# A nanobody against a SUKH-4 family immunity protein

The starting design is a 113-residue nanobody that sits on a mostly helical face of a SUKH-4 family immunity protein from Streptomyces niveus. Every structure and outcome here is a computed prediction, with no experiment behind it.

Target sequence: MRSRWDRDIESFVFCLAEFRKLRDAKTEDSDNETLIHSFRTAVSAFDPTPLADEDSDWNLMLDEIIDGLW

Starting design: QVQLQESGGGLVQAGGSLRLSCAASGNISSFALMGWYRQAPGKEREFVAAIFRGGSTYYADSVKGRFTISRDNAKNTVYLQMNSLKPEDTAVYYCASDLGDYWGQGTQVTVSS

Numbering runs sequentially along each chain, not by an antibody scheme. The binder's Phe47, Ala50, Phe52 and Tyr58 gather around target Phe12, while Ala32 in CDR1 rests on target Met61 and Trp70. CDR2 meets two target acids, Asp57 and Glu64, and CDR3 meets target Arg20 and Arg23. Each mutant of the binder is built on and compared with the working design, the best so far.

## First contacts across the three loops

Gly54 hydrogen-bonds to target Asp57 through its backbone. Is arginine in place of Gly54 predicted to improve on the starting design?

Result: No, the two are roughly equal, and glycine stays. Arginine bonds to the backbone of target Asp55 and touches target Leu60, but binder Ser56 loses its backbone bond to target Asp57. Gains and losses may cancel.

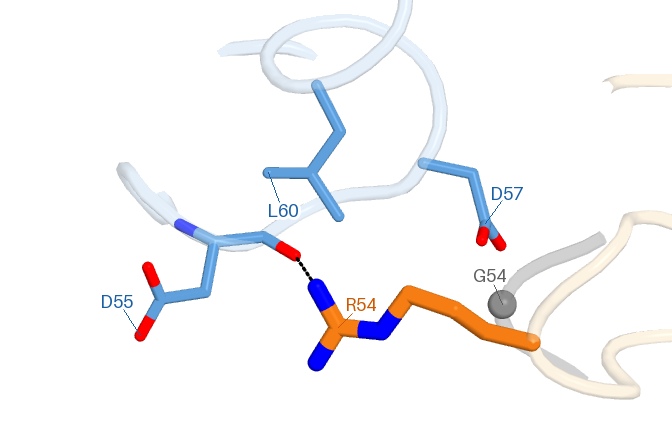
Arginine in place of Gly54 near target Asp55, Asp57 and Leu60, with the old residue gray, the new one orange and the target's residues blue. Throughout, dashed lines are the polar contacts of just the one model drawn; only those that persist from model to model count as bonds in the text.

Ser29 has no steady target contact, and Gly100 only grazes target Arg20. Would glutamate in place of Ser29, with phenylalanine in place of Gly100, strengthen the predicted grip?

Result: Yes, greatly, and this becomes the working design. Glu29 lies against target Trp70, the Phe100 backbone bonds to target Arg20, and binder Leu33 now reaches target Phe12. The changes arrive together, so neither can take the credit alone.

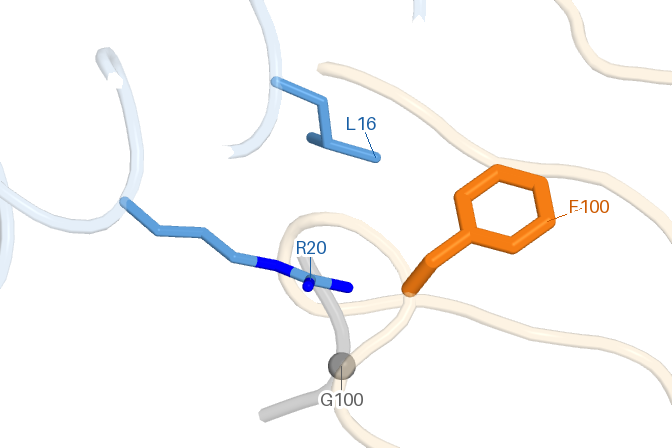
Phenylalanine in place of Gly100, with target Leu16 and Arg20.

Phe52 touches target Phe12, Asp57, Trp58 and Met61. How should methionine in place of Phe52 rank in predicted binding?

Result: Level with the working design, which keeps phenylalanine. Methionine holds all those contacts except target Phe12, suggesting that another large, nonpolar side chain can serve here.

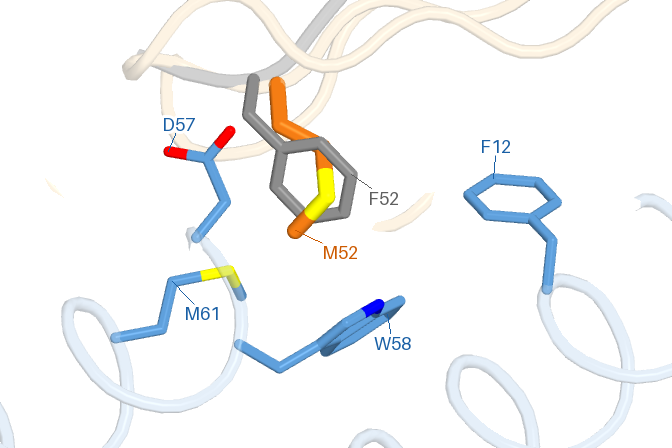
Methionine in place of Phe52, with target Phe12, Asp57, Trp58 and Met61.

Ala32 offers only a methyl group to target Met61 and Trp70. Is predicted binding better with tyrosine in place of Ala32, or not?

Result: Better, yes, and Tyr32 is carried forward. It keeps both contacts, leans on target Asp57 and hydrogen-bonds to the backbone of target Asp57 and Met61. A ring that packs and carries a hydroxyl apparently outweighs two losses: binder Phe52 leaves target Met61, and Gly54 loses its bond to target Asp57.

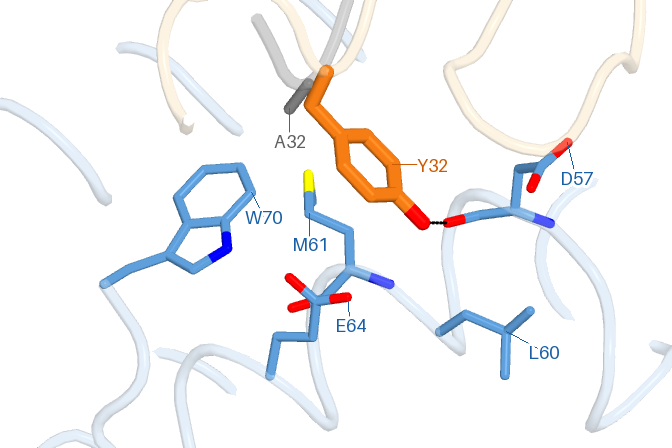
Tyrosine in place of Ala32, with target Asp57, Leu60, Met61, Glu64 and Trp70.

## The CDR2 turn

Gly54 now only brushes target Asp57, while Tyr58 rests on target Phe12. Is leucine in place of Gly54, with phenylalanine in place of Tyr58, expected to be an improvement?

Result: No, it is a large step backward. Leu54 reaches target Leu60, and Phe58 touches target Asp8, Ile9 and Phe12. However, binder Ser56 loses its backbone bond to target Asp57, and Phe100 leaves target Phe19. Either change could be responsible.

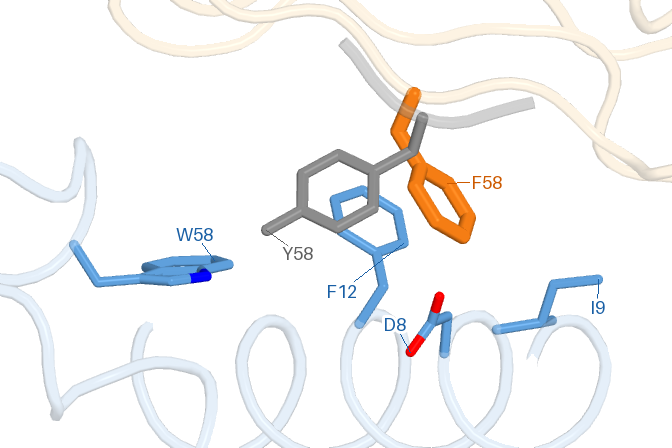
Phenylalanine in place of Tyr58, with target Asp8, Ile9, Phe12 and Trp58.

With Tyr32 present and Gly54 hardly meeting target Asp57, would arginine in place of Gly54 tighten the modelled grip?

Result: No, it weakens it greatly. Arginine touches target Leu60 and forms a salt bridge with target Glu64, but target Asp57 loses its packing with binder Tyr32 and its backbone bond with binder Ser56. The new charge pair seems not to repay that disturbance.

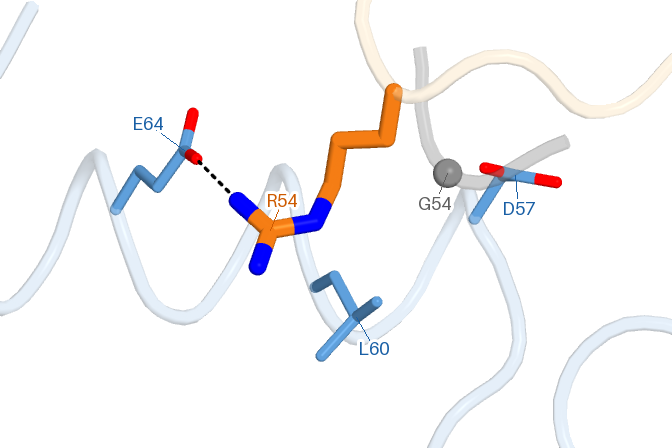
Arginine in place of Gly54, with target Asp57, Leu60 and Glu64.

## CDR1 and CDR3 along the hydrophobic face

Phe31 makes no lasting contact with the target. Where should arginine in place of Phe31 rank in computed binding?

Result: Below the working design. Arginine finds no partner either, and among several shifts nearby, Tyr32 loses its hydrogen bonds to the target backbone. Phe31 may help by holding the loop in shape.

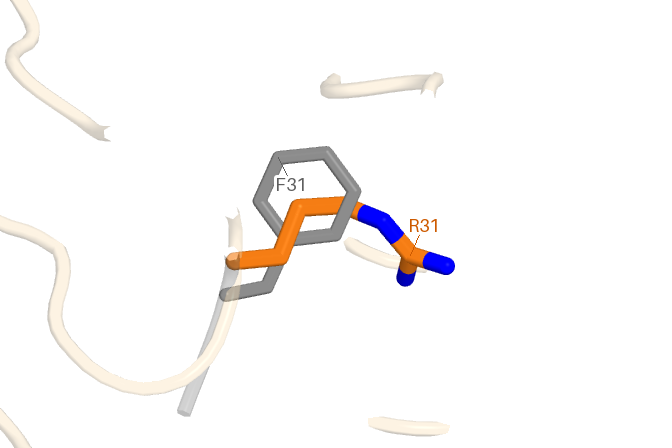
Arginine in place of Phe31, with no target residue close enough to be drawn.

Phe100 lies against target Phe19, Arg23 and Trp70. Does leucine in place of Phe100 make predicted binding better, or not?

Result: It does not; binding is predicted to be worse. Leucine merely skims target Arg23, and binder Tyr32 and Leu99 also lose some packing. A broad, flat ring probably spans this patch in a way leucine cannot.

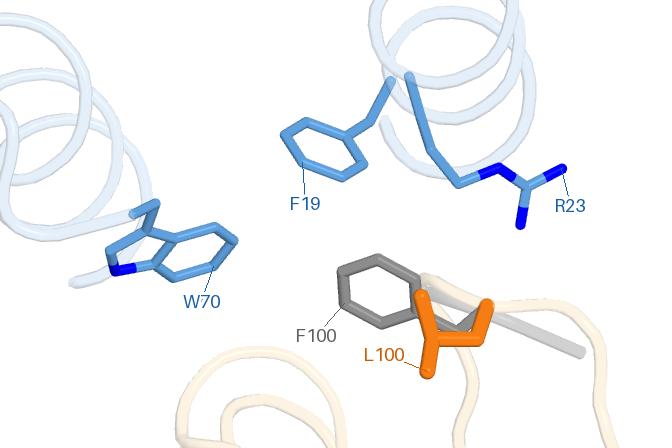
Leucine in place of Phe100, with target Phe19, Arg23 and Trp70.

Leu33 sits against target Phe12. Is tyrosine in place of Leu33 a predicted improvement?

Result: No, it is a large step backward. The mutant cannot be placed reliably on the target, so there are no contacts to read. A bigger ring with a polar tip may not fit this nonpolar cluster.

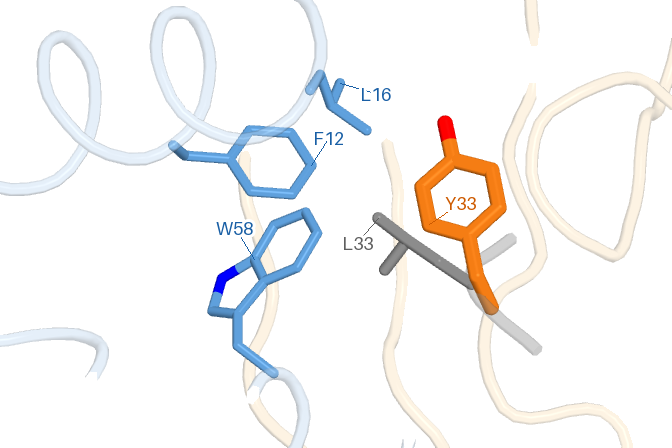
Tyrosine in place of Leu33, with target Phe12, Leu16 and Trp58.

Phe100 covers target Phe19, Arg23 and Trp70, and Asp101 forms salt bridges with target Arg20 and Arg23. Would serine in place of Phe100, with lysine in place of Asp101, strengthen the computed grip?

Result: No, it weakens it severely, and no trustworthy arrangement emerges. Serine removes the ring and lysine brings a positive charge toward two arginines. Both are plausible causes, and this mutant cannot separate them.

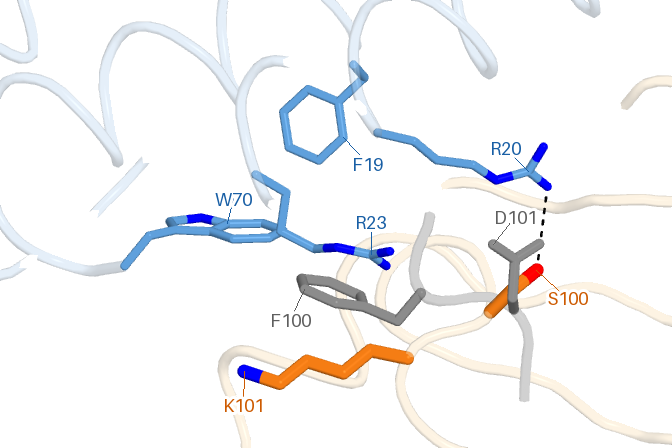
Serine in place of Phe100 and lysine in place of Asp101, with target Phe19, Arg20, Arg23 and Trp70.

## Around target Asp57

Tyr32 touches target Asp57, Met61 and Trp70 and bonds to the backbone of the first two. How should isoleucine in place of Tyr32 rank in predicted binding?

Result: Far below the working design. Isoleucine still touches target Met61 and Trp70, but the hydrogen bonds vanish and CDR3 loses contacts too. Nonpolar bulk alone seems a poor substitute for tyrosine's reach and hydroxyl.

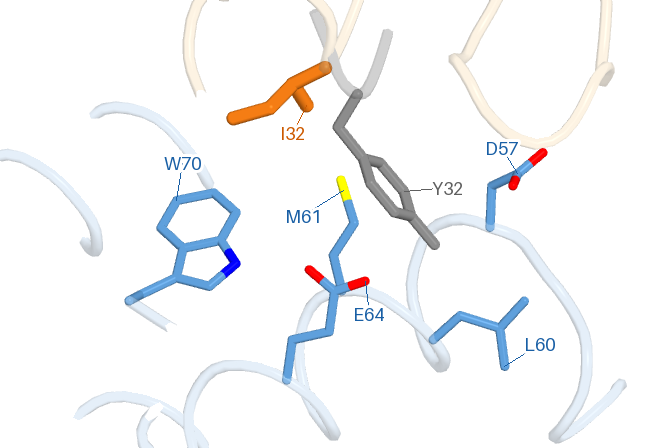
Isoleucine in place of Tyr32, with target Asp57, Leu60, Met61, Glu64 and Trp70.

Phe52 now rests on target Asp57 and Trp58. Is modelled binding better with asparagine in place of Phe52, or not?

Result: Not better, but far worse, and the binder's position becomes uncertain. Since methionine is tolerated in an earlier design, the likely problem is the loss of nonpolar bulk.

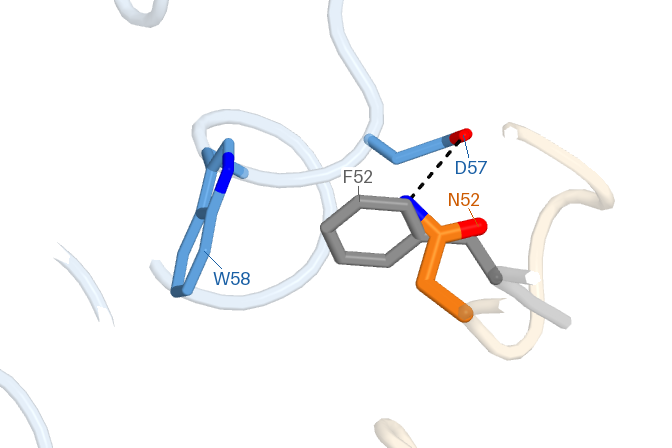
Asparagine in place of Phe52, with target Asp57 and Trp58.

Binder Ser56 hydrogen-bonds to target Asp57, which Phe52 also touches. Is serine in place of Phe52, with aspartate in place of Ser56, predicted to be an improvement?

Result: No, it is a large step backward, with no dependable model of the complex. Lost packing at position 52 could explain it, as could repulsion between the new aspartate and target Asp57.

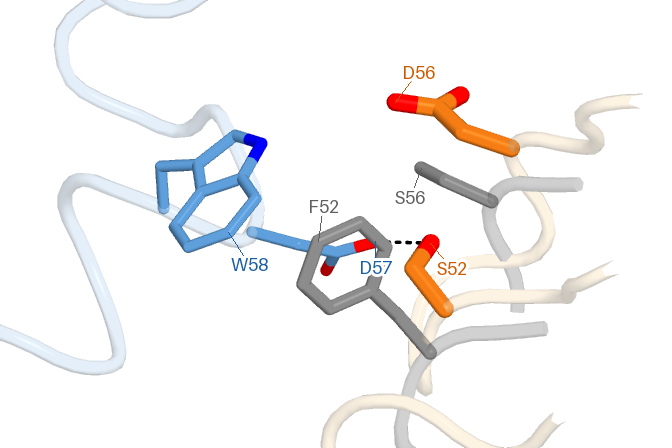
Serine in place of Phe52 and aspartate in place of Ser56, with target Asp57 and Trp58.

Tyr32 supplies both packing and hydrogen bonds at target Asp57 and Met61. Would asparagine in place of Tyr32 strengthen the expected grip?

Result: No, it weakens it. Asparagine touches target Met61 and Trp70 and bonds to target Glu64, but misses the target backbone. Its new bond may explain why it costs less than isoleucine.

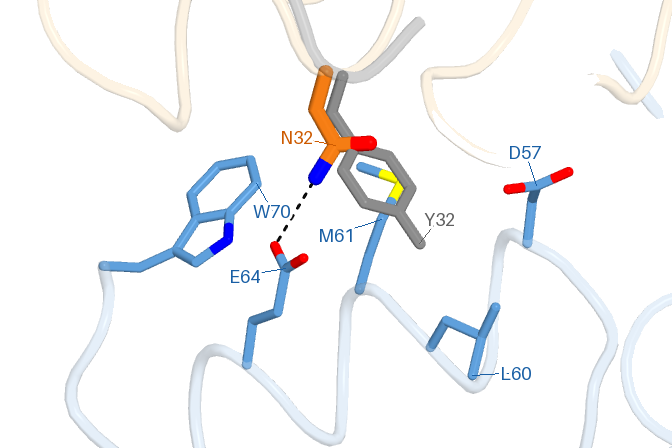
Asparagine in place of Tyr32, with target Asp57, Leu60, Met61, Glu64 and Trp70.

Gly54 has only glancing contact with target Asp57. Where should serine in place of Gly54 rank in modelled binding?

Result: Far below the working design. Ser54 bonds to target Asp57, but binder Tyr32 loses its hold on that residue and binder Ser56 loses its backbone bond to it. The new bond appears to displace more valuable contacts.

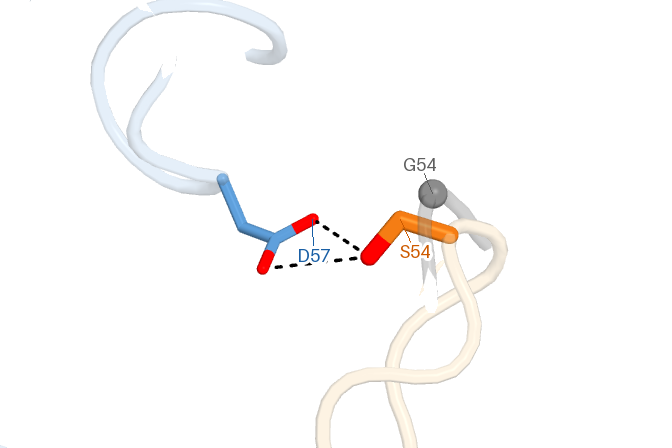
Serine in place of Gly54, with target Asp57.

Target Asp57, which Gly54 scarcely reaches, is negatively charged. Is predicted binding better with lysine in place of Gly54, or not?

Result: It is far worse. Lysine lies against target Leu60 without forming a salt bridge. Binder Tyr32 comes away from target Asp57 and Glu29 from target Trp70, which suggests that a side chain here can unsettle CDR1.

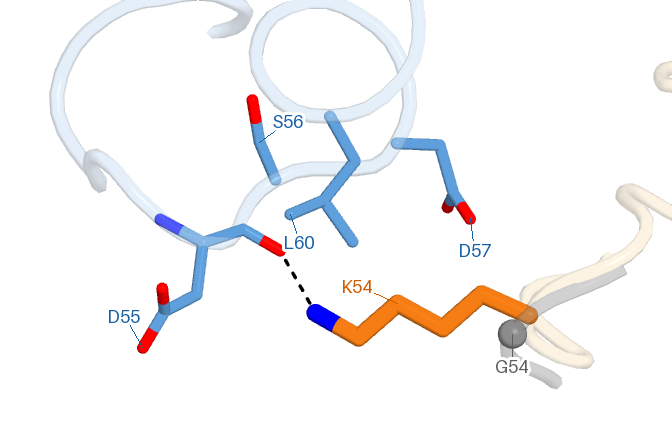
Lysine in place of Gly54, with target Asp55, Ser56, Asp57 and Leu60.

## Charged groups around the interface

Glu29 rests against target Trp70. Is aspartate in place of Glu29 computed to be an improvement?

Result: No, it is a large step backward. Aspartate makes no steady contact, binder Leu99 leaves target Trp70, and Tyr32 loses its packing on target Asp57. The charge is unchanged, so glutamate's extra length probably matters.

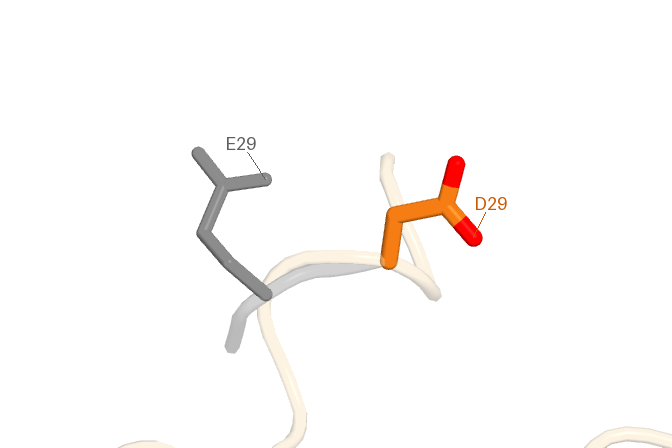
Aspartate in place of Glu29, with the old binder laid onto the new pose and no target residue close enough to be drawn.

Asp101 lies against target Arg20 and pairs with the charges of target Arg20 and Arg23. Would glutamate in place of Asp101 strengthen the predicted grip?

Result: Yes, it does, and Glu101 joins the working design. Its contacts are the same as aspartate's, so they do not explain the gain. Perhaps the longer side chain meets the arginines with less strain.

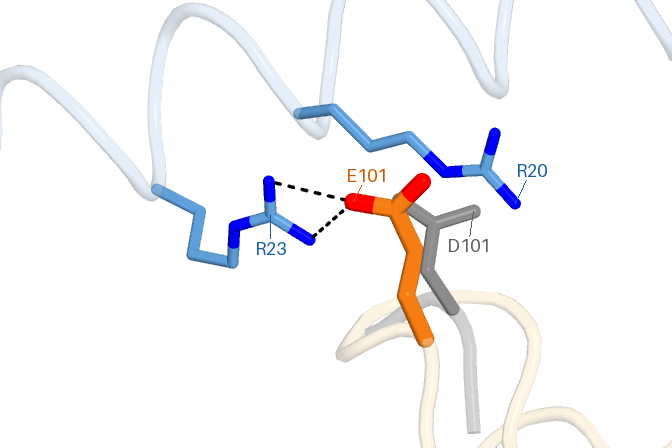
Glutamate in place of Asp101, with target Arg20 and Arg23.

With Glu101 present, Gly54 still only grazes target Asp57. How should arginine in place of Gly54 now rank in predicted binding?

Result: Level with the working design, so glycine stays. Arginine forms a salt bridge with target Asp57, bonds to the backbone of target Asp55 and touches target Leu60. Binder Ser56 again loses its backbone bond, but Tyr32 keeps its contacts, which may be why the change is tolerated this time.

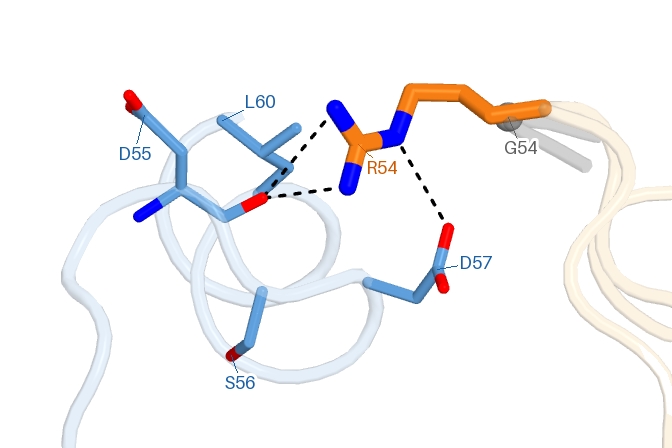
Arginine in place of Gly54, with target Asp55, Ser56, Asp57 and Leu60.

## The whole interface

The best design has glutamate in place of Ser29, tyrosine in place of Ala32, phenylalanine in place of Gly100 and glutamate in place of Asp101. It is predicted to bind far better than the start, and its interface is modelled with confidence.

Final design: QVQLQESGGGLVQAGGSLRLSCAASGNIESFYLMGWYRQAPGKEREFVAAIFRGGSTYYADSVKGRFTISRDNAKNTVYLQMNSLKPEDTAVYYCASDLFEYWGQGTQVTVSS

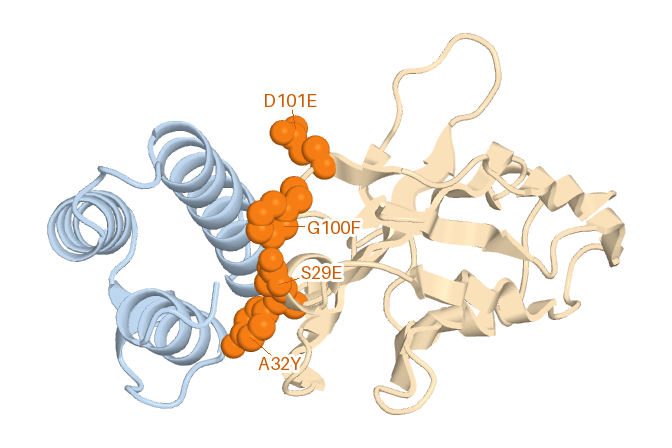
The final complex, with the target pale blue, the binder pale orange and the side chains that differ from the start as orange spheres.

What, then, does this target want? The predictions favor broad coverage of target Met61 and Trp70. Tyrosine at binder position 32 touches both and bonds to the target backbone, supported by Leu99, while phenylalanine at 100 and glutamate at 29 close around target Trp70. They also favor an acid at 101, preferably glutamate, facing target Arg20 and Arg23, and a large nonpolar residue at 52 against target Asp57 and Trp58. Binder Leu33, Phe47, Ala50 and Tyr58 surround target Phe12, and binder Ser56 and Arg53 hold target Asp57 and Glu64, though of these only Leu33 is varied alone.

The predictions disfavor small polar residues at binder position 52, tyrosine at 33, arginine at 31, and shorter side chains at 29, 32 or 100. Glycine is the safest choice at 54, where every replacement adds contacts of its own yet none improves predicted binding. A new contact is best judged alongside what its neighbors lose, especially around target Asp57.